# A nanobody against a bacterial acylphosphatase

The surface this nanobody covers is an exposed β-strand and the neighbouring helix of an acylphosphatase from an unclassified Bacteroidota organism. All structures and outcomes here are computed, and none rests on a binding measurement.

Target sequence: MNSVSRVRIVITGNAQRVGFRHRAFQAAVALGITGKAMYVDQSLVIEAEGNDSDLGMFISWCHKGPAGSVIDNIEVVAIEKLHSKSFDIVSGVLAAKPLVTINV

Starting nanobody: EVQLAESGGGLVEPGGSLRLSCAASGRFISIEYMGWGRQAPGKQRELVATIDSTGSTNYVDSVKGRFTISRDNAKNTVYLQMNSLKPEDTAVYYCNALAMLGGLEYKFSWGQGTQVTVSS

Here is the predicted structure of the unmutated complex.
């Protein structure tokens, strides 16, 4: 029985300035992790899929970060798996959707 | 949610010592890593020391031999013994932790900081 889990990892700090997205791709490939990495505003967002042990090692790598990284926050939450076949880099910087507050 | 409470900062003369403490509390299963960083005015925050749950440590070169990190896993508390303090050690010192909140749920965050001032 092969159990696969998926997480979303959100990292804030200086990720864009230190090339964190590319380094995360390298680390994911080394660990057999699939998914994607993208910049969203000032955050690095990674969806990572693999067995729990490999995911734990990948999260530990993210905590250390590449040389020169300054990490302000990491948040890891479980999400629905997609059975990704590769780890992809999403080019560019995406904008997060604004939150809409409705007062009633 | 994870709360980090630092204490032990203060004013000390060059060559003096301080011991910082930081306790983690709130909702979590375990604390995988604890550590310290510091930020001097006008500078980027830098890591100072980390310690994992097995007691394995890492230090930035500028504090090696002078600072010692330790932790009490039962209390979820990390300590930083700072000896031979220099004016360049003046900074706000922030505790940090990587907490496991659930099976694959984690949070890394910093505390609010404690001021350390080393002046002649």
């Amino acid at each position: 029985m092969n159990s696969v889990s998926r997480v979303r990892i959100v990292i804030t700090g200086n990720a864009q300035r230190v090339g964190f997205r590319h380094r995360a791709f390298q680390a994911a490939v080394a660990l057999g992790i699939t998914g994607k990495a993208m910049y969203v505003d000032q955050s690095l967002v990674i969806e990572a899929e693999g067995n729990d042990s490999d995911l734990g090692m990948f999260i530990s790598w993210c905590h250390k970060g590449p040389a020169g990284s300054v990490i302000d926050n990491i948040e890891v939450v479980a999400i629905e798996k997609l059975h990704s076949k590769s780890f992809d880099i999403v080019s560019g910087v995406l904008a997060a959707k604004p939150l809409v507050t409705i007062n009633v | 949610e994870v709360q980090l409470a630092e204490s032990g900062g203060g004013l000390v003369e060059p060559g003096g010592s301080l011991r910082l403490s930081c306790a983690a509390s709130g909702r979590f299963i375990s604390i995988e890593y604890m550590g310290w960083g510091r930020q001097a005015p006008g500078k980027q925050r830098e890591l100072v020391a980390t310690i994992d749950s097995t007691g394995s440590t890492n230090y930035v070169d500028s504090v090696k031999g002078r600072f010692t990190i330790s932790r009490d896993n039962a209390k979820n508390t990390v300590y930083l013994q700072m000896n031979s303090l220099k004016p360049e050690d003046t900074a706000v010192y922030y505790c940090n932790a990587l907490a496991m909140l659930g099976g694959l749920e984690y949070k890394f965050s910093w505390g609010q900081g404690t001021q350390v001032t080393v002046s002649s």

Numbering is sequential along each chain, without an antibody scheme. The target's strand runs from Asp72 to Ala78, and its helix presents Ile59, Ser60 and His63. The binder lays CDR3 along the strand and reaches the helix partly through CDR1. Mutations always refer to the binder, and each candidate is built from and compared with the running best, initially the starting design.

## 1. Y33V, D52N and L104F

In the binder's CDR1, Tyr33 hydrogen-bonds to target Ser60 and rests against His63. Its CDR2 Asp52 has no lasting contact, while CDR3 Leu104 touches target Val7, Asp52 and Leu55.

Predicted affinity decreases sharply, and no reliable binding arrangement emerges. Valine cannot make tyrosine's hydrogen bond and phenylalanine may crowd its site, but the effects cannot be separated.

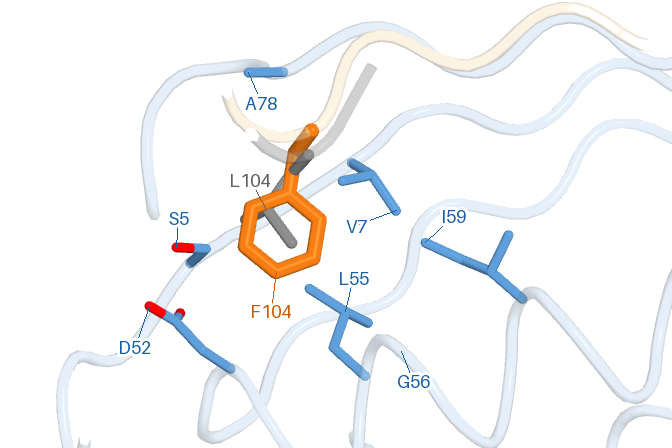
L104F near target Val7, Asp52 and Leu55, with the old side chain gray, the new one orange and target residues blue. Throughout, dashed lines are the polar contacts of just the one model drawn; a bond that most other predictions lack is treated as absent in the text.

## 2. Y33K, L98I and F108G

Like Tyr33, the binder's CDR3 residues Leu98 and Phe108 contact target His63. Phe108 also touches target Ile71, Asn73 and Ile74, hydrogen-bonding to the last two.

This candidate is a far poorer predicted binder, with no dependable placement. Altering three partners of target His63 together may remove too much support from the helix.

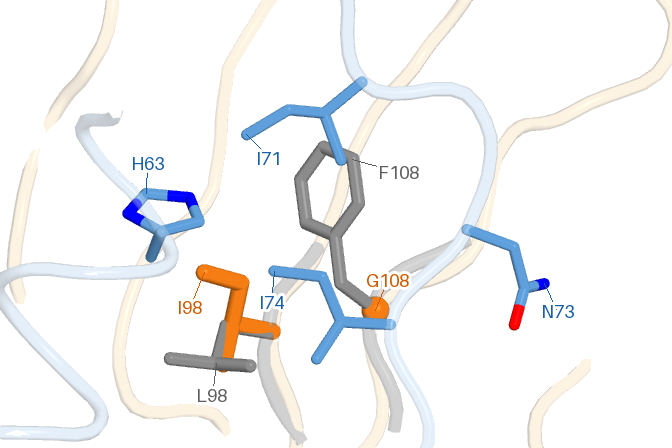
F108G and L98I overlaid on the earlier pose, near target His63, Ile71 and Ile74.

## 3. F108M

Here only Phe108 changes, the binder's ring spanning target His63 and Ile74.

The mutation is predicted to diminish binding. Methionine keeps the same neighbours and the backbone pairing with target Ile74, but loses the hydrogen bond to Asn73. It takes over a contact with target Asp72 from binder Trp110, and binder Asn96 gains a hydrogen bond to target His63. These exchanges do not clearly explain the decline, though methionine's flexibility may carry a cost.

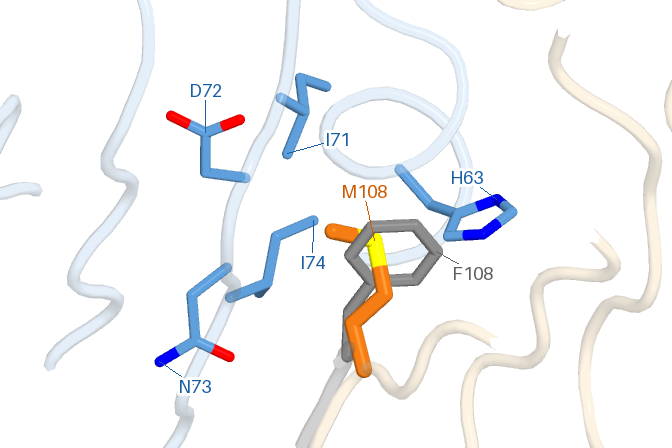
F108M beside target His63, Asp72, Asn73 and Ile74.

## 4. S109F

The binder's Ser109, in CDR3, only grazes target Asn73.

The substitution is predicted to destabilize the complex severely, leaving its geometry uncertain. A large nonpolar ring may fit badly beside this polar stretch of strand.

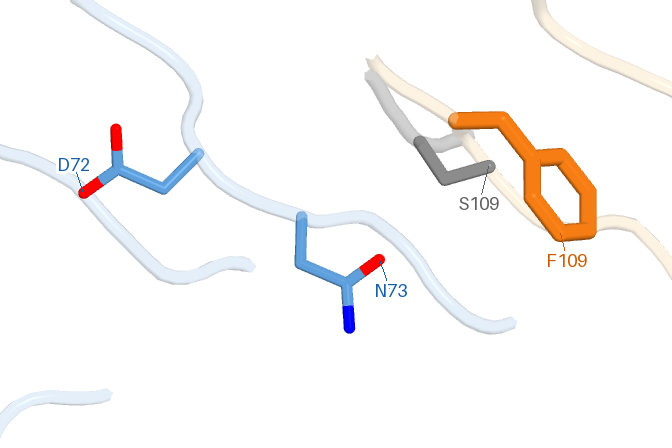
S109F near target Asp72 and Asn73.

## 5. F108A

Alanine trims binder Phe108, which touches target His63, Ile71, Asn73 and Ile74, to a methyl group.

Predicted affinity decreases steeply, and the binder finds no convincing position. Alanine can still form backbone hydrogen bonds, so the missing nonpolar bulk is the likely cause.

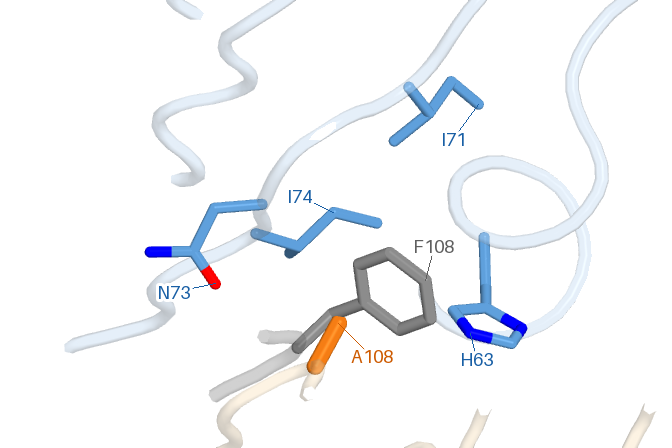
F108A with target His63, Ile71, Asn73 and Ile74.

## 6. L104N

The binder's Leu104, lying against target Val7, Asp52 and Leu55, becomes an amide of similar size.

This is expected to hurt badly, and no trustworthy complex results. Covering the target's valine and leucine probably calls for hydrocarbon, since an amide would give up water there with little in return.

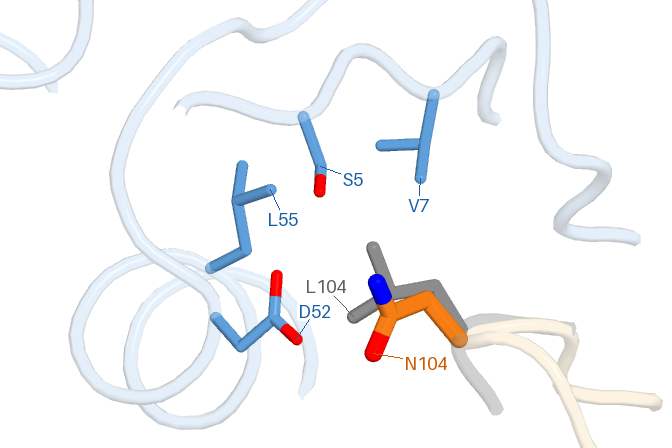
L104N superimposed on the earlier pose, near target Val7, Asp52 and Leu55.

## 7. Y106M, F108Y and S109N

Binder Tyr106, in CDR3, contacts target Ile59 and pairs its backbone with Val76. Phe108 pairs likewise with target Ile74, and Ser109 brushes Asn73.

The candidate is a much poorer predicted binder and lacks a well-defined placement. Changing both strand-pairing residues may disturb their packing, although no single mutation can be blamed.

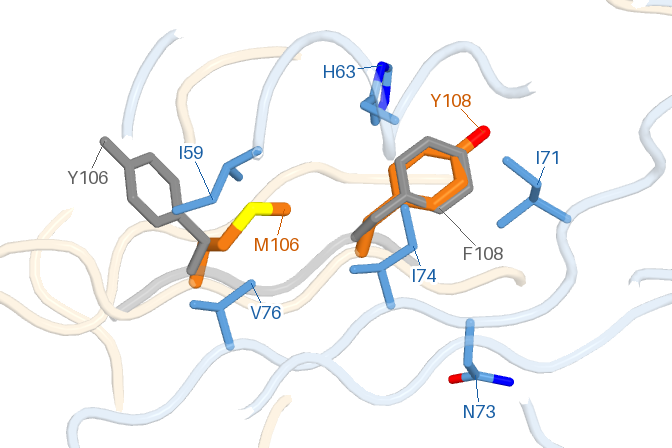
F108Y and Y106M near target Ile59, His63, Ile74 and Val76.

## 8. L104D

Aspartate replaces binder Leu104 beside target Val7, Asp52 and Leu55.

Predicted affinity decreases greatly, with no credible docking. As with asparagine, lost hydrophobic contact is the simplest explanation, and repulsion from the target's Asp52 may add to it.

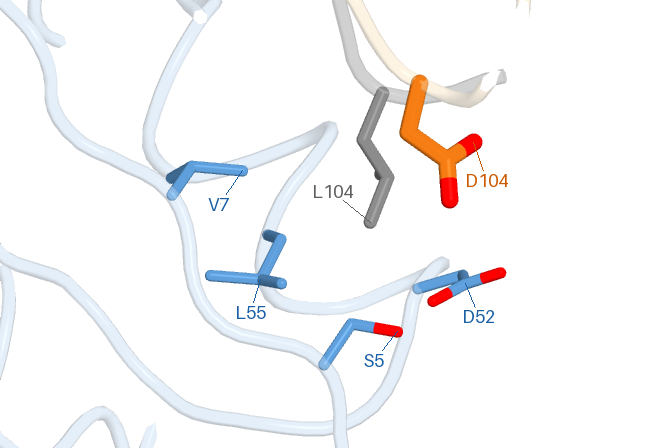
L104D overlaid on the earlier pose, near target Val7, Asp52 and Leu55.

## 9. E105M, Y106L and F108W

The binder's CDR3 Glu105 touches target Val77, Tyr106 covers Ile59 and Val76, and Phe108 reaches His63 and Ile74.

Together these are predicted to destabilize the complex strongly, and its arrangement is unresolved. All three replacements are hydrophobic, which suggests that shape matters as well as nonpolar character.

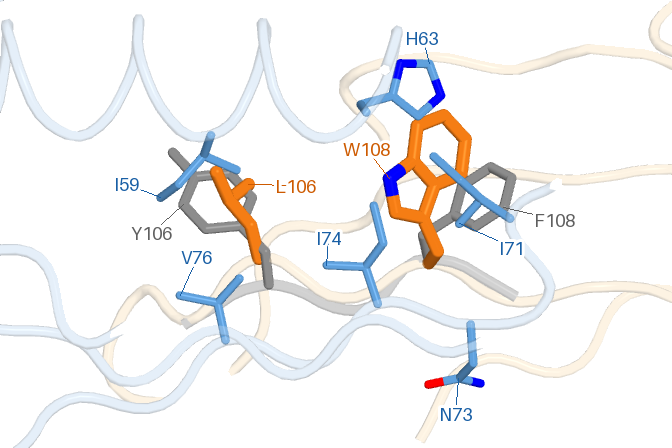
F108W and Y106L placed on the earlier pose, near target Ile59, His63, Ile74 and Val76.

## 10. K107R

Binder Lys107, in CDR3, makes only glancing contact with target Asn73, Ile74 and Glu75.

Arginine is expected to hurt binding. It lies against target Glu75 and forms a salt bridge with it, while binder Phe108 loses its hydrogen bond to target Asn73. The bulkier group may shift the paired strands, so an added salt bridge need not be a net gain.

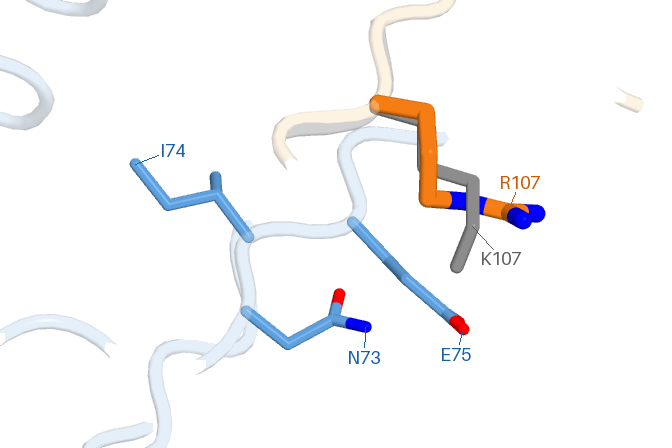
K107R alongside target Asn73, Ile74 and Glu75.

## 11. L104I, Y106W and F108V

Binder Leu104, Tyr106 and Phe108 contact a row of nonpolar target residues, including Val7, Val76 and Ile74 respectively.

The combination is predicted to diminish binding drastically, and no placement is well supported. Even substitutions within a chemical class change branching and volume, which may spoil the fit.

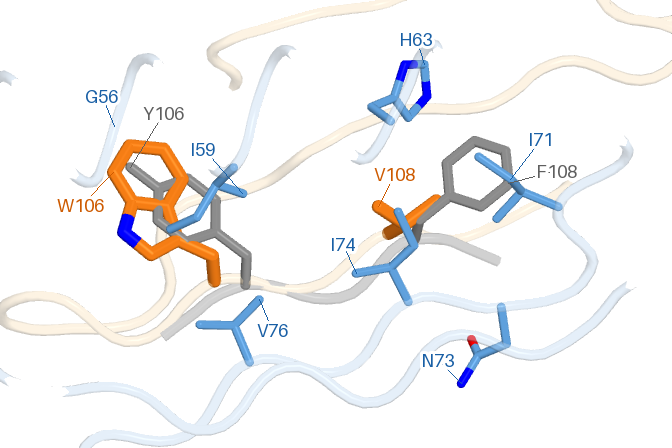
F108V and Y106W near target Ile59, His63, Ile74 and Val76.

## 12. L98N, L104K and E105M

In the binder, Leu98 meets target His63, Leu104 meets Val7 and Leu55, and Glu105 meets Val77.

Predicted affinity decreases heavily, leaving the binding mode unclear. Losing both leucines to polar residues is a plausible cause, consistent with the single mutations at position 104.

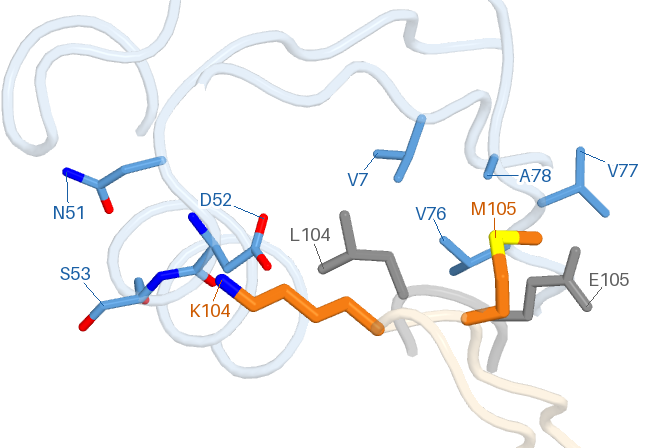
L104K and E105M superimposed on the earlier pose, near target Val7, Asp52 and Val77.

## 13. Y33L, E105V and F108V

Binder Tyr33 and Phe108 both rest on target His63, while Glu105 contacts Val77.

The result is a far poorer predicted binder that cannot be placed reliably. The replacements are all smaller and may leave gaps, and leucine cannot hydrogen-bond to target Ser60.

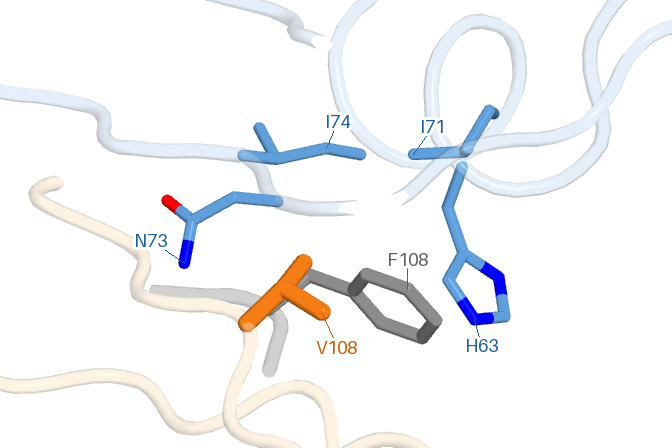
F108V overlaid on the earlier pose, near target His63, Ile71 and Ile74.

## 14. K107H

Histidine replaces binder Lys107, which skims target Asn73, Ile74 and Glu75.

The change is expected to hurt severely, and the docking becomes uncertain. Histidine is shorter and mostly neutral, so it probably complements target Glu75 less well.

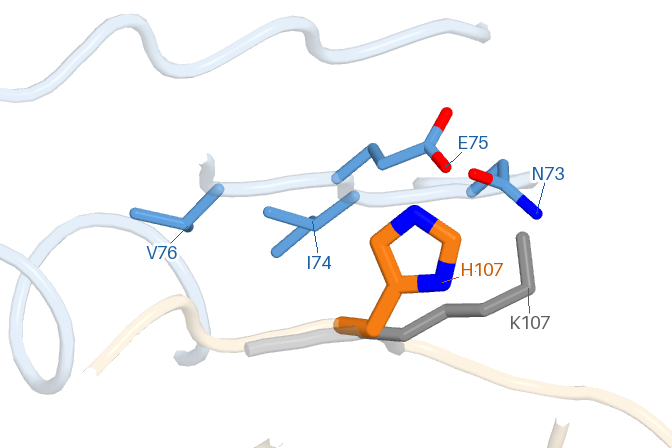
K107H placed on the earlier pose, near target Asn73, Ile74 and Glu75.

## 15. M34L

The binder's Met34, in CDR1, has no persistent contact with the target.

This mutation is predicted to boost binding, and the candidate becomes the running best. Leucine makes no steady contact either, so the interface does not explain the gain. This position usually faces a nanobody's core, where leucine might help to set neighbouring Tyr33 in place.

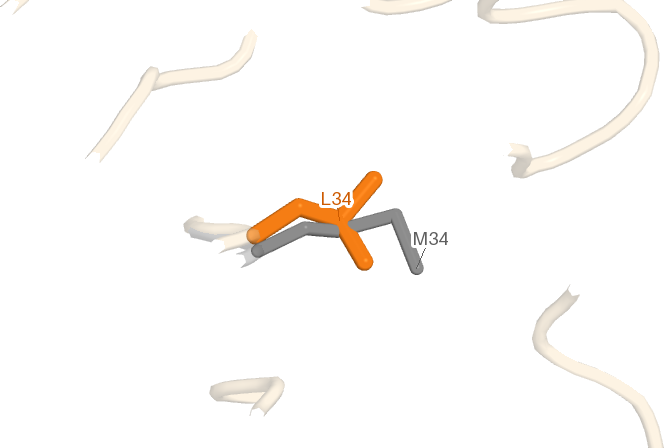
M34L, with no target residue close enough to be drawn.

## 16. K107L

With M34L carried forward, leucine replaces binder Lys107, which lightly touches target Asn73 and Ile74.

Predicted affinity decreases sharply, and no convincing complex forms. Together with histidine and the milder loss with arginine, this suggests a preference for a slender, positive side chain near target Glu75.

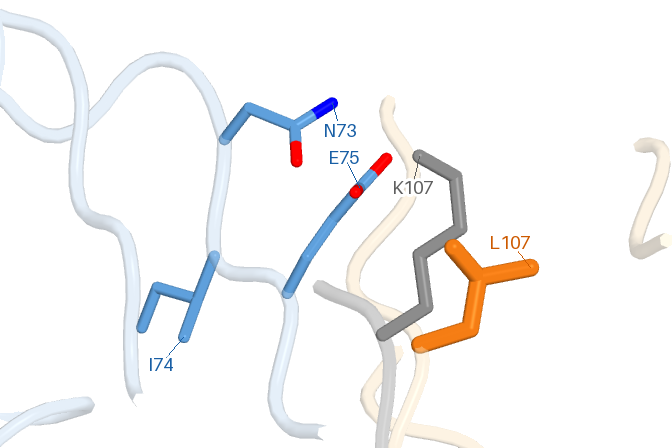
K107L overlaid on the earlier pose, near target Asn73, Ile74 and Glu75.

## 17. Y33T, E105W and F108Y

Binder Tyr33 engages target Ser60 and His63, Glu105 touches Val77, and Phe108 contacts His63, Ile71, Asn73 and Ile74.

The trio is predicted to destabilize the complex greatly, with no dependable geometry. Threonine may fall short of the helix, or the larger residues may crowd the strand.

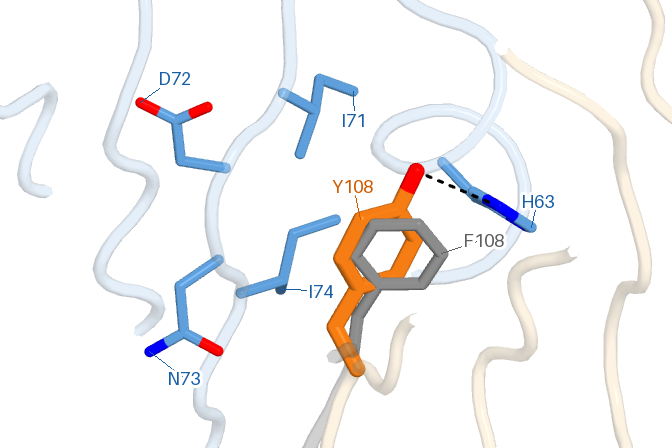
F108Y near target His63, Ile71, Asn73 and Ile74.

## 18. I29N, M100Q and F108L

Neither binder Ile29, in CDR1, nor Met100, in CDR3, holds a steady contact. Phe108 spans target His63, Ile71, Asn73 and Ile74.

Predicted affinity increases, and all three mutations join M34L in the running best. Asn29 and Gln100 also lack steady contacts. Leu108 no longer reaches target His63 or Ile71, but keeps Asn73 and the backbone pairing with Ile74. Binder Tyr33 gains contact with target Ile59 and a hydrogen bond to the Gly56 backbone, while binder Thr50 meets target His63. Binder Leu104, Glu105 and Trp110 lose their packing against target Asp52, Val77 and Asp72, respectively.

Compact leucine may let the binder settle closer to the helix, but no candidate isolates any of these mutations.

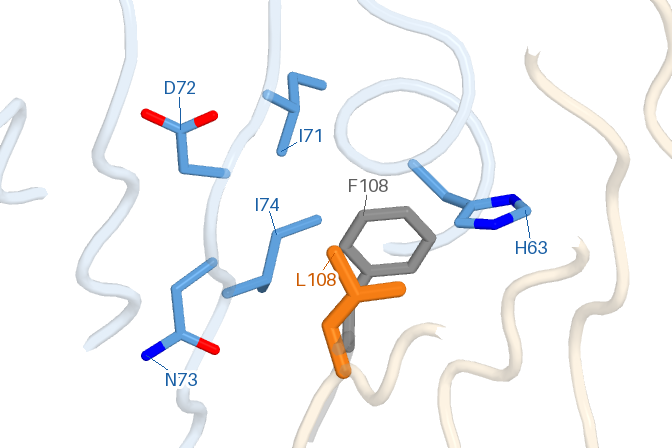
F108L with target His63, Asn73 and Ile74.

## What this target wants from a binder

The best design carries I29N, M34L, M100Q and F108L. It is a far better predicted binder than the start, and its interface is modelled with confidence.

Final nanobody: EVQLAESGGGLVEPGGSLRLSCAASGRFNSIEYLGWGRQAPGKQRELVATIDSTGSTNYVDSVKGRFTISRDNAKNTVYLQMNSLKPEDTAVYYCNALAQLGGLEYKLSWGQGTQVTVSS

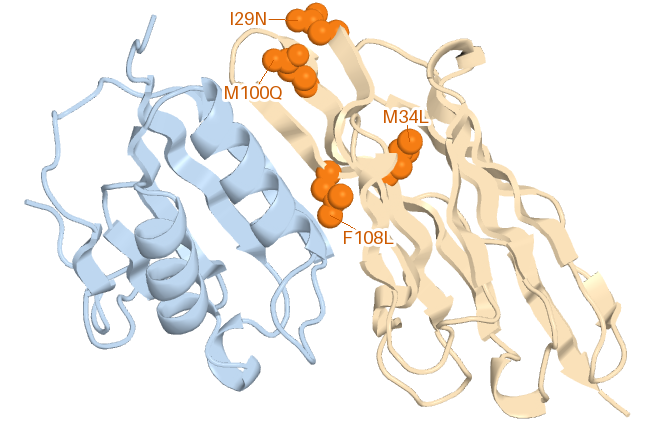
The whole final complex, with the target pale blue, the binder pale orange and the side chains that differ from the start as orange spheres.

The predictions favor a CDR3 that pairs with the target's strand, binder Tyr106 with Val76 and Leu108 with Ile74. Position 108 suits leucine, in its final context, or phenylalanine, ahead of methionine and far ahead of alanine. They also favor leucine at 104 against target Val7, and lysine at 107, which in the final model forms a salt bridge with target Glu75.

On the target's helix, His63 is surrounded by binder Tyr33, Thr50, Asn96 and Leu98. Binder framework residues Arg45 and Trp110 add polar contacts around target Asp72. Tyrosine at binder positions 33 and 106 looks worth keeping, though both were changed only in combinations. Away from the interface, leucine is favored at 34.

The changes to avoid, by these predictions, are polar residues at binder position 104, very small ones at 108, loss of the positive charge at 107 and a bulky ring at 109.